A lysine on one strand of the target, a YceI family protein from Flavobacteriaceae, meets both an acidic side chain and aromatic rings from the 72-residue starting minibinder. All complexes here are modelled, so the binding outcomes drawn from them are predictions, not measurements.

Target: MKKTTLFLISFLAINIGIAQEKLTTRTGKVIFQSETAIETFSAENNQAASILLVDKKVIAFNVLLKSFKFEKALMEDHFNEKYVNSDKYPAAKFKGSFTNEINFKTPNTYKGVIIRGNMNFHGVTKPLTVIADIKINDDNSISFLSTFKLNLEEYNIEIPSLVKDKISPDVAVSIETNYKRS

Starting binder: QVSEEFIEFIQTPEFIEALKTGNFTPEQQQRLWHYGFELSDDDDDDDDDDFFSNAYQKALEVAKEILELQAQ

Computed backbone of the complex, before any changes:
């Protein structure tokens, strides 16, 4: 009788270990900012889609460029029409992975997690390595935060010399996502 | 496995029109990718091109099956 009970418990544990945990959100927050001595150019997107494969340690983002909101409508039009050409290249996409040993079952904060992957932006795919903080919250949700820089000219986005004193090709990006868990 | 959000999304006139024409907006494509990933049970391949397209195609496949069943 005891051996039969141990067999059933072991069998259940094996089946549980086969299932992959996949976490998603469609409300990720992306902020980008280009700052010069004269002007700050910034936008916020609250509709970033993201996937976290907990077991494979893979994270991916799909960010619609037309979902970026600017304070000035003229700047928003220029962003979409003149710089990123969002009609032709509607999304920035990133897929990356990390190797850190993270206990996703226990509340904790893991700082300095290195995410290595590829960014597709403006029709250009380039390797991108970023540093992120991953937090397992008390309510079992997972928070992801990364702040990094992109150079727009590396993605074939030209900043005309006439406006380079107002628009920096070096942009600061922050991405923040929260993944609810059952 | 199929969420109420997905069912509501595929029943919209906009989605049904897009399905008939094959012309999906970027917003519809992003949502198909998101839902397709939630619908997939298999491990992802390492190929970046397959990662995004496989989820998209899975959601589209499931949407067609649901809409065909509802038409019966």
């Amino acid at each position: 009788m005891k051996k039969t009970t141990l067999f059933l418990i072991s069998f259940l544990a094996i089946n549980i270990g086969i299932a992959q945990e996949k976490l998603t959100t469609r409300t990720g927050k992306v902020i980008f900012q280009s700052e010069t001595a004269i002007e700050t150019f910034s936008a916020e997107n609250n509709q970033a889609a993201s996937i976290l494969l907990v077991d494979k340690k893979v994270i991916a983002f799909n960010v619609l460029l037309k979902s970026f909101k600017f304070e000035k409508a003229l700047m928003e039009d220029h962003f979409n029409e003149k710089y990123v050409n969002s009609d032709k290249y509607p999304a920035a996409k990133f897929k990356g992975s990390f190797t850190n040993e993270i206990n996703f079952k226990t509340p904790n904060t893991y700082k300095g997690v290195i995410i290595r992957g590829n960014m597709n932006f403006h029709g250009v795919t380039k390797p991108l390595t970023v540093i992120a903080d991953i937090k397992i919250n008390d309510d079992n949700s997972i928070s992801f935060l990364s702040t990094f820089k992109l150079n727009l000219e590396e993605y074939n986005i030209e900043i005309p010399s006439l406006v380079k004193d107002k628009i920096s090709p070096d942009v600061a990006v922050s991405i923040e996502t929260n993944y609810k868990r059952s | 496995q199929v969420s109420e959000e997905f069912i509501e999304f595929i029943q919209t006139p906009e989605f049904i029109e897009a399905l008939k024409t094959g012309n999906f907006t970027p917003e519809q494509q992003q949502r198909l990718w998101h839902y397709g990933f939630e619908l997939s049970d298999d491990d992802d391949d390492d190929d970046d091109d397959d990662f995004f397209s496989n989820a998209y195609q899975k959601a589209l496949e499931v949407a067609k099956e649901i809409l065909e069943l509802q038409a019966q």

That lysine is K95. The binder lays helix 3, a loop and helix 4 against the target's strands. Mutations always refer to the binder, and each candidate is built on the current lead, initially the starting design.

Problem: Binder R31 sits near the like-charged target R26, F37 rests on I51 and L53, D46's backbone bonds to K95, and F52 lies on K93 and K95. Would R31->K, F37->Y, D46->H and F52->M hurt the binder's grip?

Solution: Yes, predicted binding weakens. No reliable pose emerges, so contacts cannot explain why.

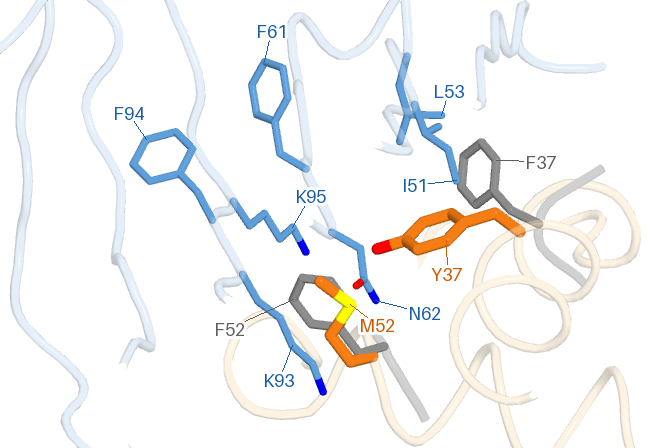
F37->Y and F52->M near target I51, L53, K93 and K95, with old side chains gray, new ones orange and target residues blue. Throughout, dashed lines are the polar contacts of just the one model drawn; the text follows the consensus of the predictions, so the two can differ.

Problem: Binder H34 touches target T24 and R26, F52 touches K93 and K95, and E65 has no steady partner. How does a candidate with H34->F, F52->Y and E65->Q fare?

Solution: It fares better in the prediction and becomes the current lead. F34 adds target T25, while Y52 hydrogen-bonds to the backbone of F61 and F94. Its hydroxyl plausibly anchors the ring, though the mutations share the credit.

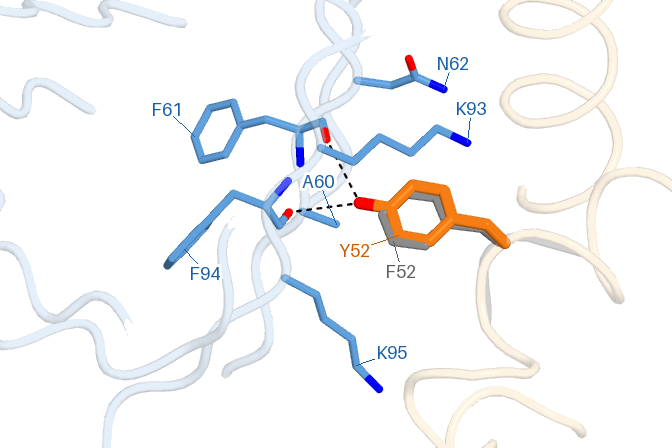
F52->Y beside target F61, K93 and F94.

Problem: Binder S40's backbone bonds to target K22, D48 pairs with K95 and N118, and F51 covers I51, A60 and K95. Do S40->A, D48->Q and F51->E lose or gain affinity?

Solution: They lose much predicted affinity, and the pose moves. Q48 merely grazes target K95. E51 forms a salt bridge there but leaves I51 and A60, suggesting that charge poorly replaces nonpolar cover.

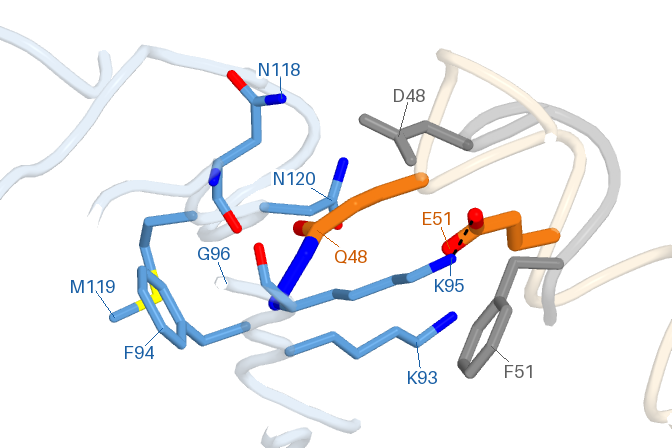
D48->Q and F51->E near target K95 and N118.

Problem: Binder Q30 lies on target A49, N62 and L64 and bonds to N62's backbone, while Y52 bonds to F61 and F94. Is the binder improved by Q30->P and Y52->F?

Solution: It appears not; predicted binding worsens sharply. Both positions lose their hydrogen bonds, and P30 keeps only target L64. Proline may also strain helix 3.

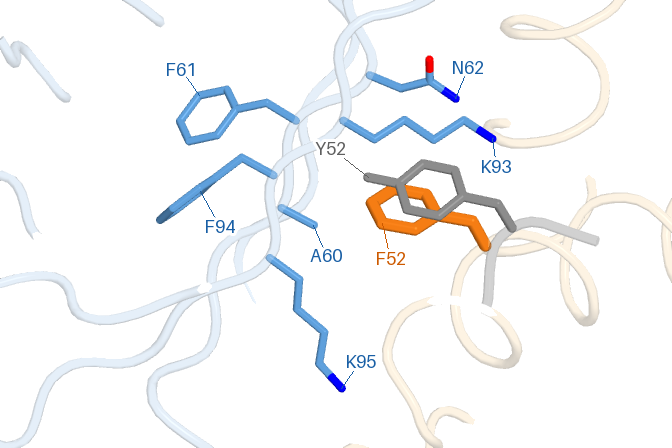
Y52->F beside target F61, F94 and K95.

Problem: Binder E5 forms a salt bridge with target R26, F34 covers T24 through R26, and S40's backbone holds K22. Assess the likely effect of E5->D, F34->L and S40->D.

Solution: Predicted affinity holds about level, and the current lead stays. The salt bridge and backbone bond survive, while L34 trades target T25 for A49. Leucine seems an adequate nonpolar substitute.

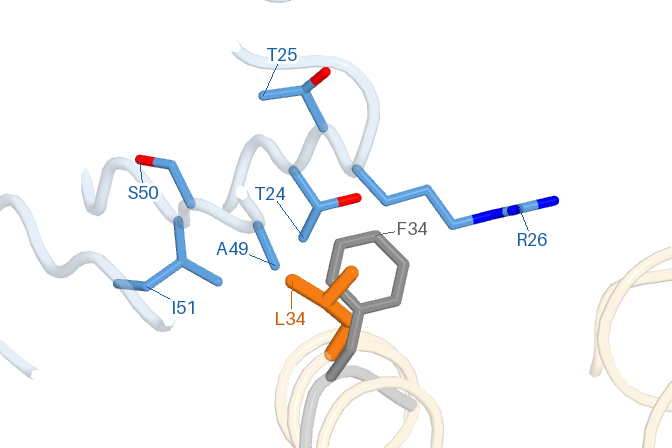
F34->L among target T24, R26 and A49.

Problem: Binder F34 covers target T24 through R26, D45 has no steady partner, and D48 holds K95 and N118. Would F34->N, D45->N and D48->E hurt the grip?

Solution: Yes, modelled binding weakens. N34 bonds to the backbone of target T25 and S50, and N45 brushes K95, but E48 loses both partners. Keeping the charge apparently cannot make up for a longer side chain.

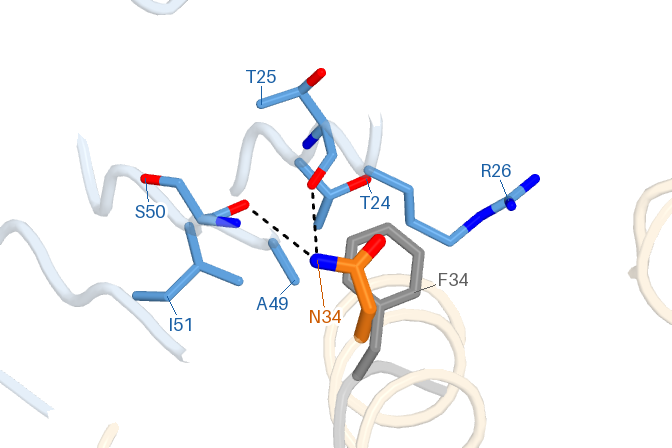
F34->N beside target T25 and S50.

Problem: Binder F37 presses on target K22, I51 and L53, and E38 hydrogen-bonds to T24. How does a candidate with F37->V and E38->Q fare?

Solution: It is predicted to fare far better and becomes the current lead. V37 keeps target I51 and a backbone bond to K22, while Q38 touches T24 without bonding. Binder W33 now reaches A60 and F34 reaches I51, so the smaller valine may let helix 3 settle.

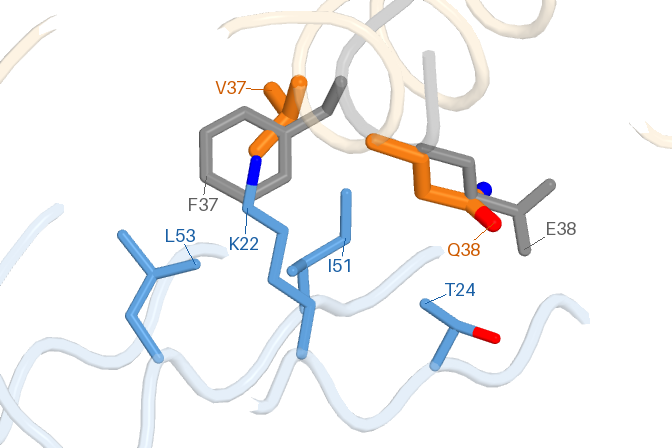
F37->V and E38->Q near target K22, T24, I51 and L53.

Problem: Binder S40's backbone holds target K22, D43 pairs with K56, D48 holds K95 and N118, and F51 covers A60 and K95. Do S40->A, D43->L, D48->T and F51->W lose or gain affinity?

Solution: They gain predicted affinity, and all four carry forward. The salt bridges from 43 and 48 disappear, but T48 nestles against target N118, keeping the hydrogen bond, and W51 covers A60 and K95. Binder D49 gains bonds to N120 and T125. Fit may matter more than charge here.

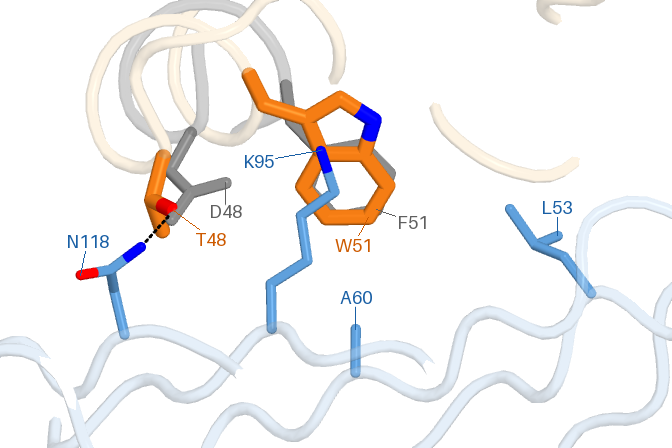
D48->T and F51->W near target A60, K95 and N118.

Problem: Binder Q1 has no steady partner, V37 touches target I51, and the backbones of V37 and A40 hold K22. Is the binder improved by Q1->F, V37->E and A40->W?

Solution: It appears not; modelled binding falls steeply. The backbone bonds persist, but the pose shifts, parting binder E5 from target R26 and T48 from N118. A charge against nonpolar I51, or tryptophan's bulk, could be responsible.

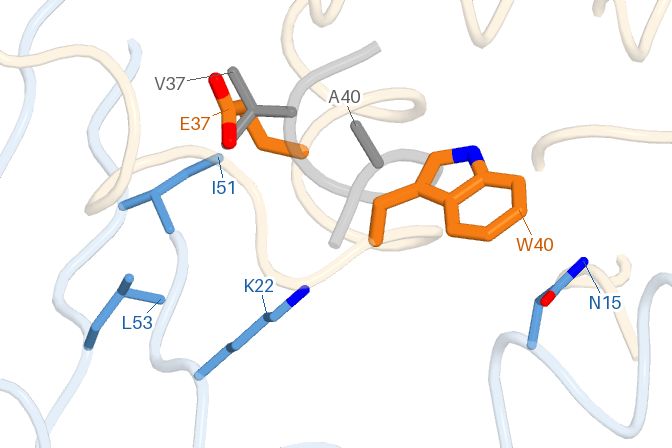
V37->E and A40->W near target K22 and I51.

Problem: Neither binder Q1 nor Q29 steadily touches the target. Assess whether Q1->S and Q29->E are likely to gain or lose affinity.

Solution: Likely neither, by prediction, so the current lead stays. Both positions remain without steady contacts, which probably explains the tolerance.

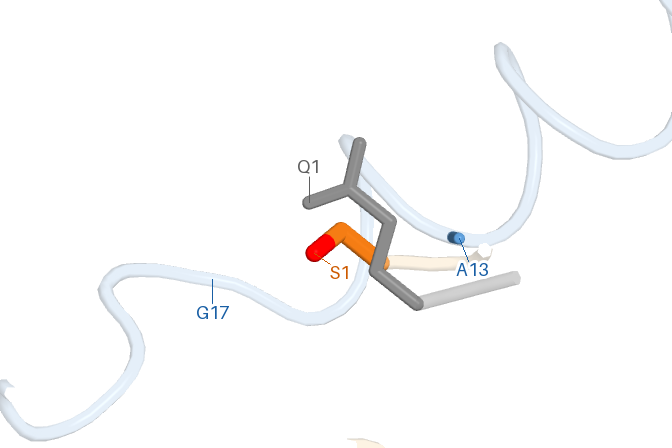
Q1->S with target A13 and G17.

Problem: Binder Q1 is unpaired, L43 grazes target K56, Q30 bonds to N62's backbone, and Y52 bonds to F61 and F94. Would Q1->L, Q30->M, L43->I and Y52->R hurt the grip?

Solution: Yes, predicted binding weakens greatly, and the pose changes. I43 finds target L53 and K95, but M30 packs without its hydrogen bond and R52 loses steady contact. Arginine probably sits badly beside target K93 and K95.

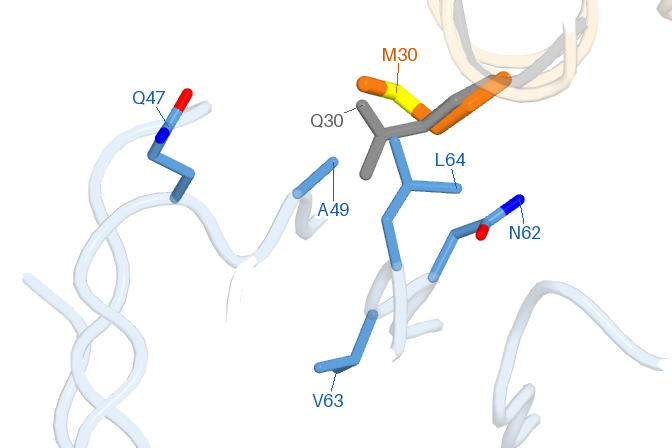
Q30->M beside target A49, N62 and L64.

Problem: Binder F34 covers target T24 through R26 and I51, and L43 grazes K56. How does a candidate with F34->W and L43->F fare?

Solution: It fares far worse in the model. W34 trades target I51 for A49 and bonds to T25's backbone, and F43 reaches L53. However, binder T48 loses N118 and D49 loses N120, so the added bulk may unseat helix 4.

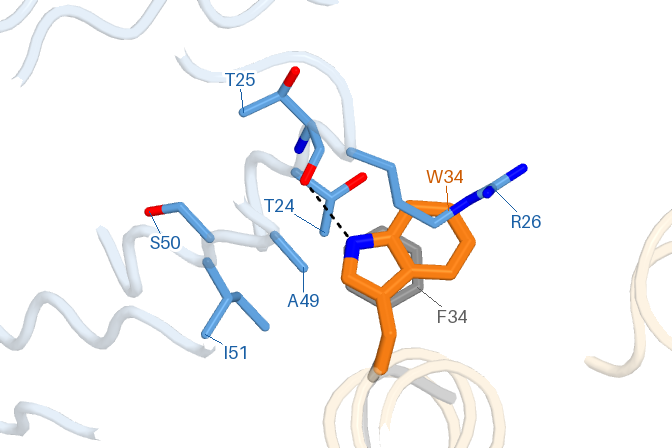
F34->W among target T25, A49 and I51.

Problem: Binder W33 spans target A49, I51, A60 and N62, L39 and L43 brush K22 and K56 respectively, and Q1 is unpaired. Do Q1->K, W33->Y, L39->M and L43->S lose or gain affinity?

Solution: They lose heavily in predicted affinity. Without a dependable pose, losing tryptophan's broad nonpolar face is only a suspected cause.

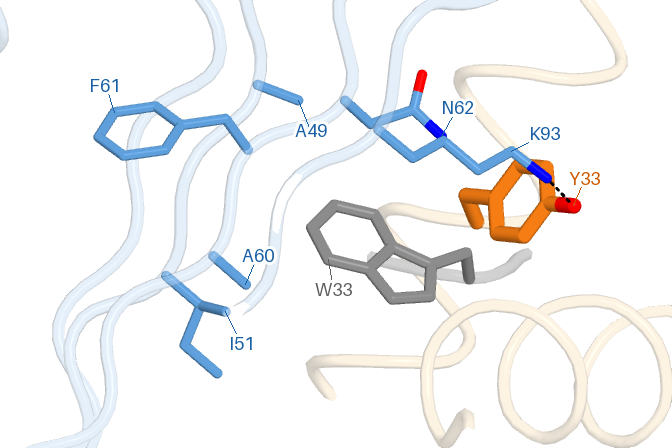
W33->Y near target A49, I51, A60 and N62.

Problem: Binder P26 rests on target P90, Q38 touches T24 and bonds through its backbone to K22, and L43 grazes K56. Is the binder improved by P26->G, Q38->K and L43->Y?

Solution: It appears not; computed binding is much poorer. K38 keeps its contacts and Y43 leans on target K56, but G26 scarcely reaches P90, and T48 loses N118. Glycine may loosen helix 3, and lysine adds positive charge near K22.

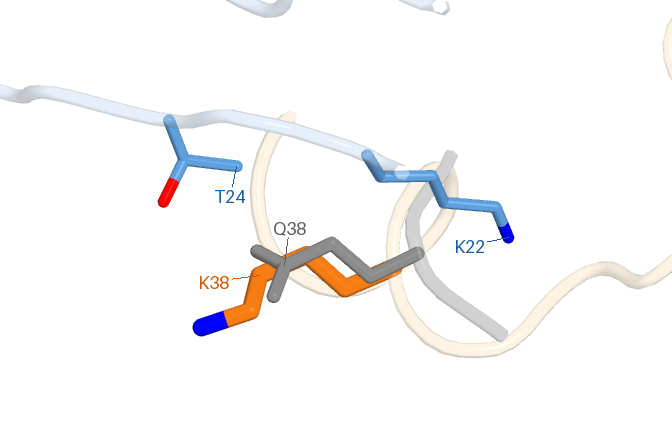
Q38->K beside target K22 and T24.

Problem: Binder P26 touches target P90, V37 touches I51, and Y52 bonds to F61 and F94. Assess the likely effect of P26->I, V37->R and Y52->F.

Solution: A large loss of affinity is predicted, with a displaced pose. I26 retains target P90, but R37 approaches the like-charged K56, and F52 lacks the backbone bonds. Repulsion and the missing hydroxyl probably both contribute.

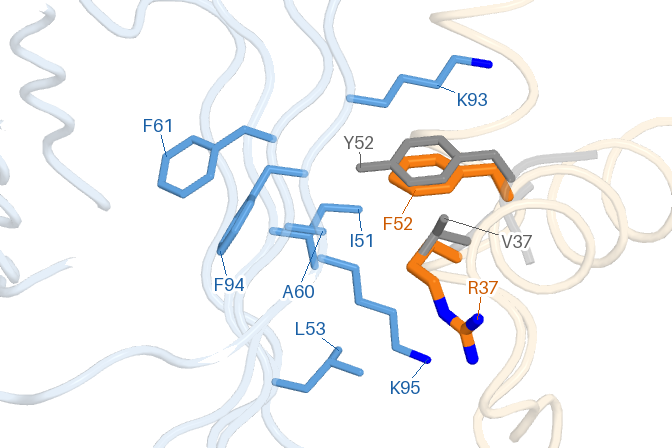
Y52->F and V37->R near target I51, F61 and F94.

Problem: Binder Q1 is unpaired, and E27 lies on target L64. Would Q1->L and E27->L hurt the grip?

Solution: No, binding is expected to hold steady, and the current lead stays. L27 also lies on target L64, suggesting that this contact needs no charge.

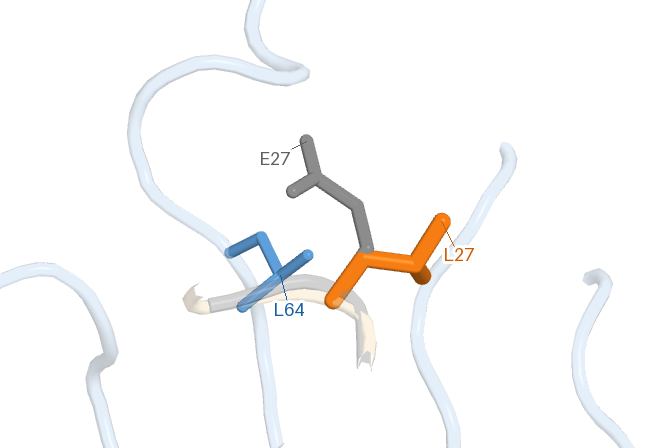
E27->L beside target L64.

Problem: Binder E27 touches target L64, Q38 touches T24, and L39 brushes K22. How does a candidate with E27->P, Q38->H and L39->Y fare?

Solution: It is predicted to fare much worse. P27 and Y39 keep their contacts, but H38 leaves target T24, and helix 4 loses N118 and N120. Proline may distort helix 3, though the contacts leave the cause unclear.

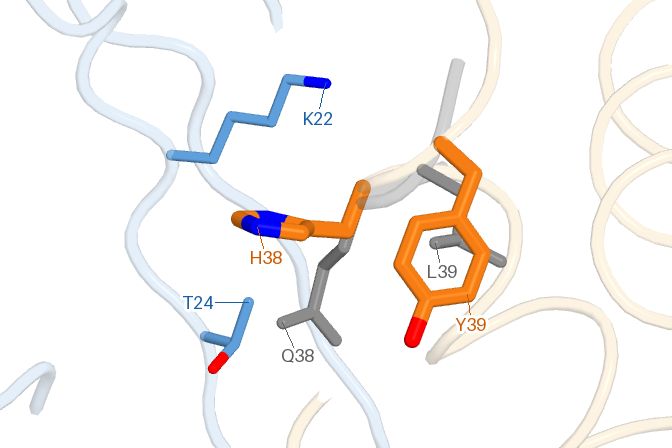
Q38->H and L39->Y near target K22 and T24.

Problem: Binder E5 pairs with target R26, A40's backbone holds K22, D41 grazes Q20 and K56, and Y52 bonds to F61 and F94. Do E5->L, A40->L, D41->E and Y52->I lose or gain affinity?

Solution: They lose a great deal of predicted affinity as the pose shifts. L5 and E41 have no steady partners, and I52 lies on target A60 and K95 without hydrogen bonds. Losing the salt bridge and tyrosine anchor together is a plausible cause.

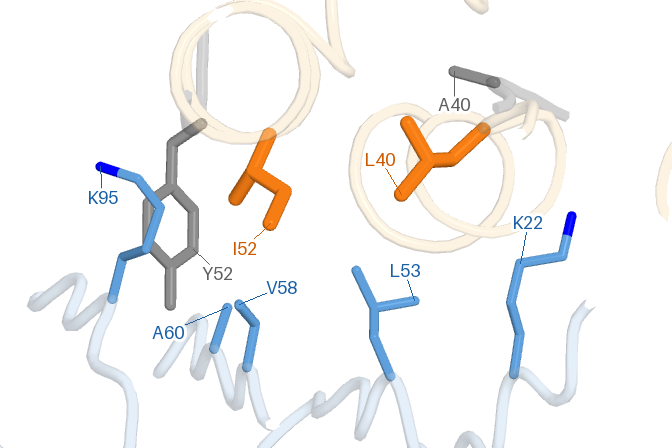
Y52->I and A40->L near target K22, A60 and K95, with the old binder laid onto the new pose.

The best design is the eighth candidate, predicted to bind far better than the start. It carries H34->F, F37->V, E38->Q, S40->A, D43->L, D48->T, F51->W, F52->Y and E65->Q.

Final binder: QVSEEFIEFIQTPEFIEALKTGNFTPEQQQRLWFYGVQLADDLDDDDTDDWYSNAYQKALEVAKQILELQAQ

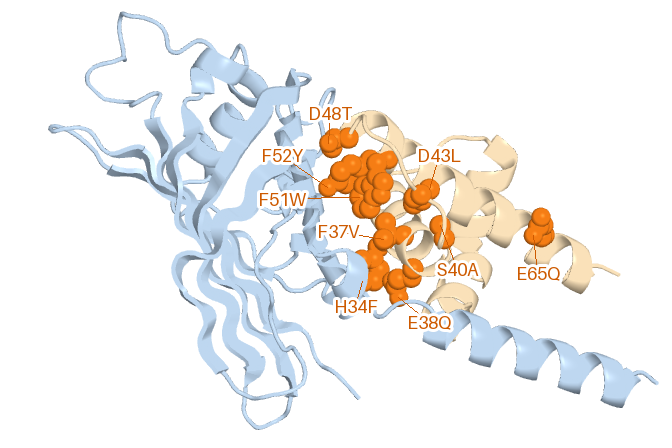
The whole final complex, target pale blue and binder pale orange, with side chains that differ from the start as orange spheres.

No mutation is tested alone, so the lessons are inferences. On binder helix 3, the predictions favor Q30 bonding to target N62's backbone, W33 spread over A49, I51, A60 and N62, phenylalanine or leucine at 34, a small nonpolar residue at 37 against I51, and glutamine at 38. They also favor an acid at binder position 5 for target R26, and backbone bonds to K22.

On helix 4, they favor T48 against target N118, D49 bonding to N120 and T125, an aromatic at 51 over A60 and K95, and Y52 reaching the backbone of F61 and F94. They disfavor charge at binder positions 37 and 51, large residues at 40, new prolines in helix 3, replacing Y52, and changes that pull T48 from target N118.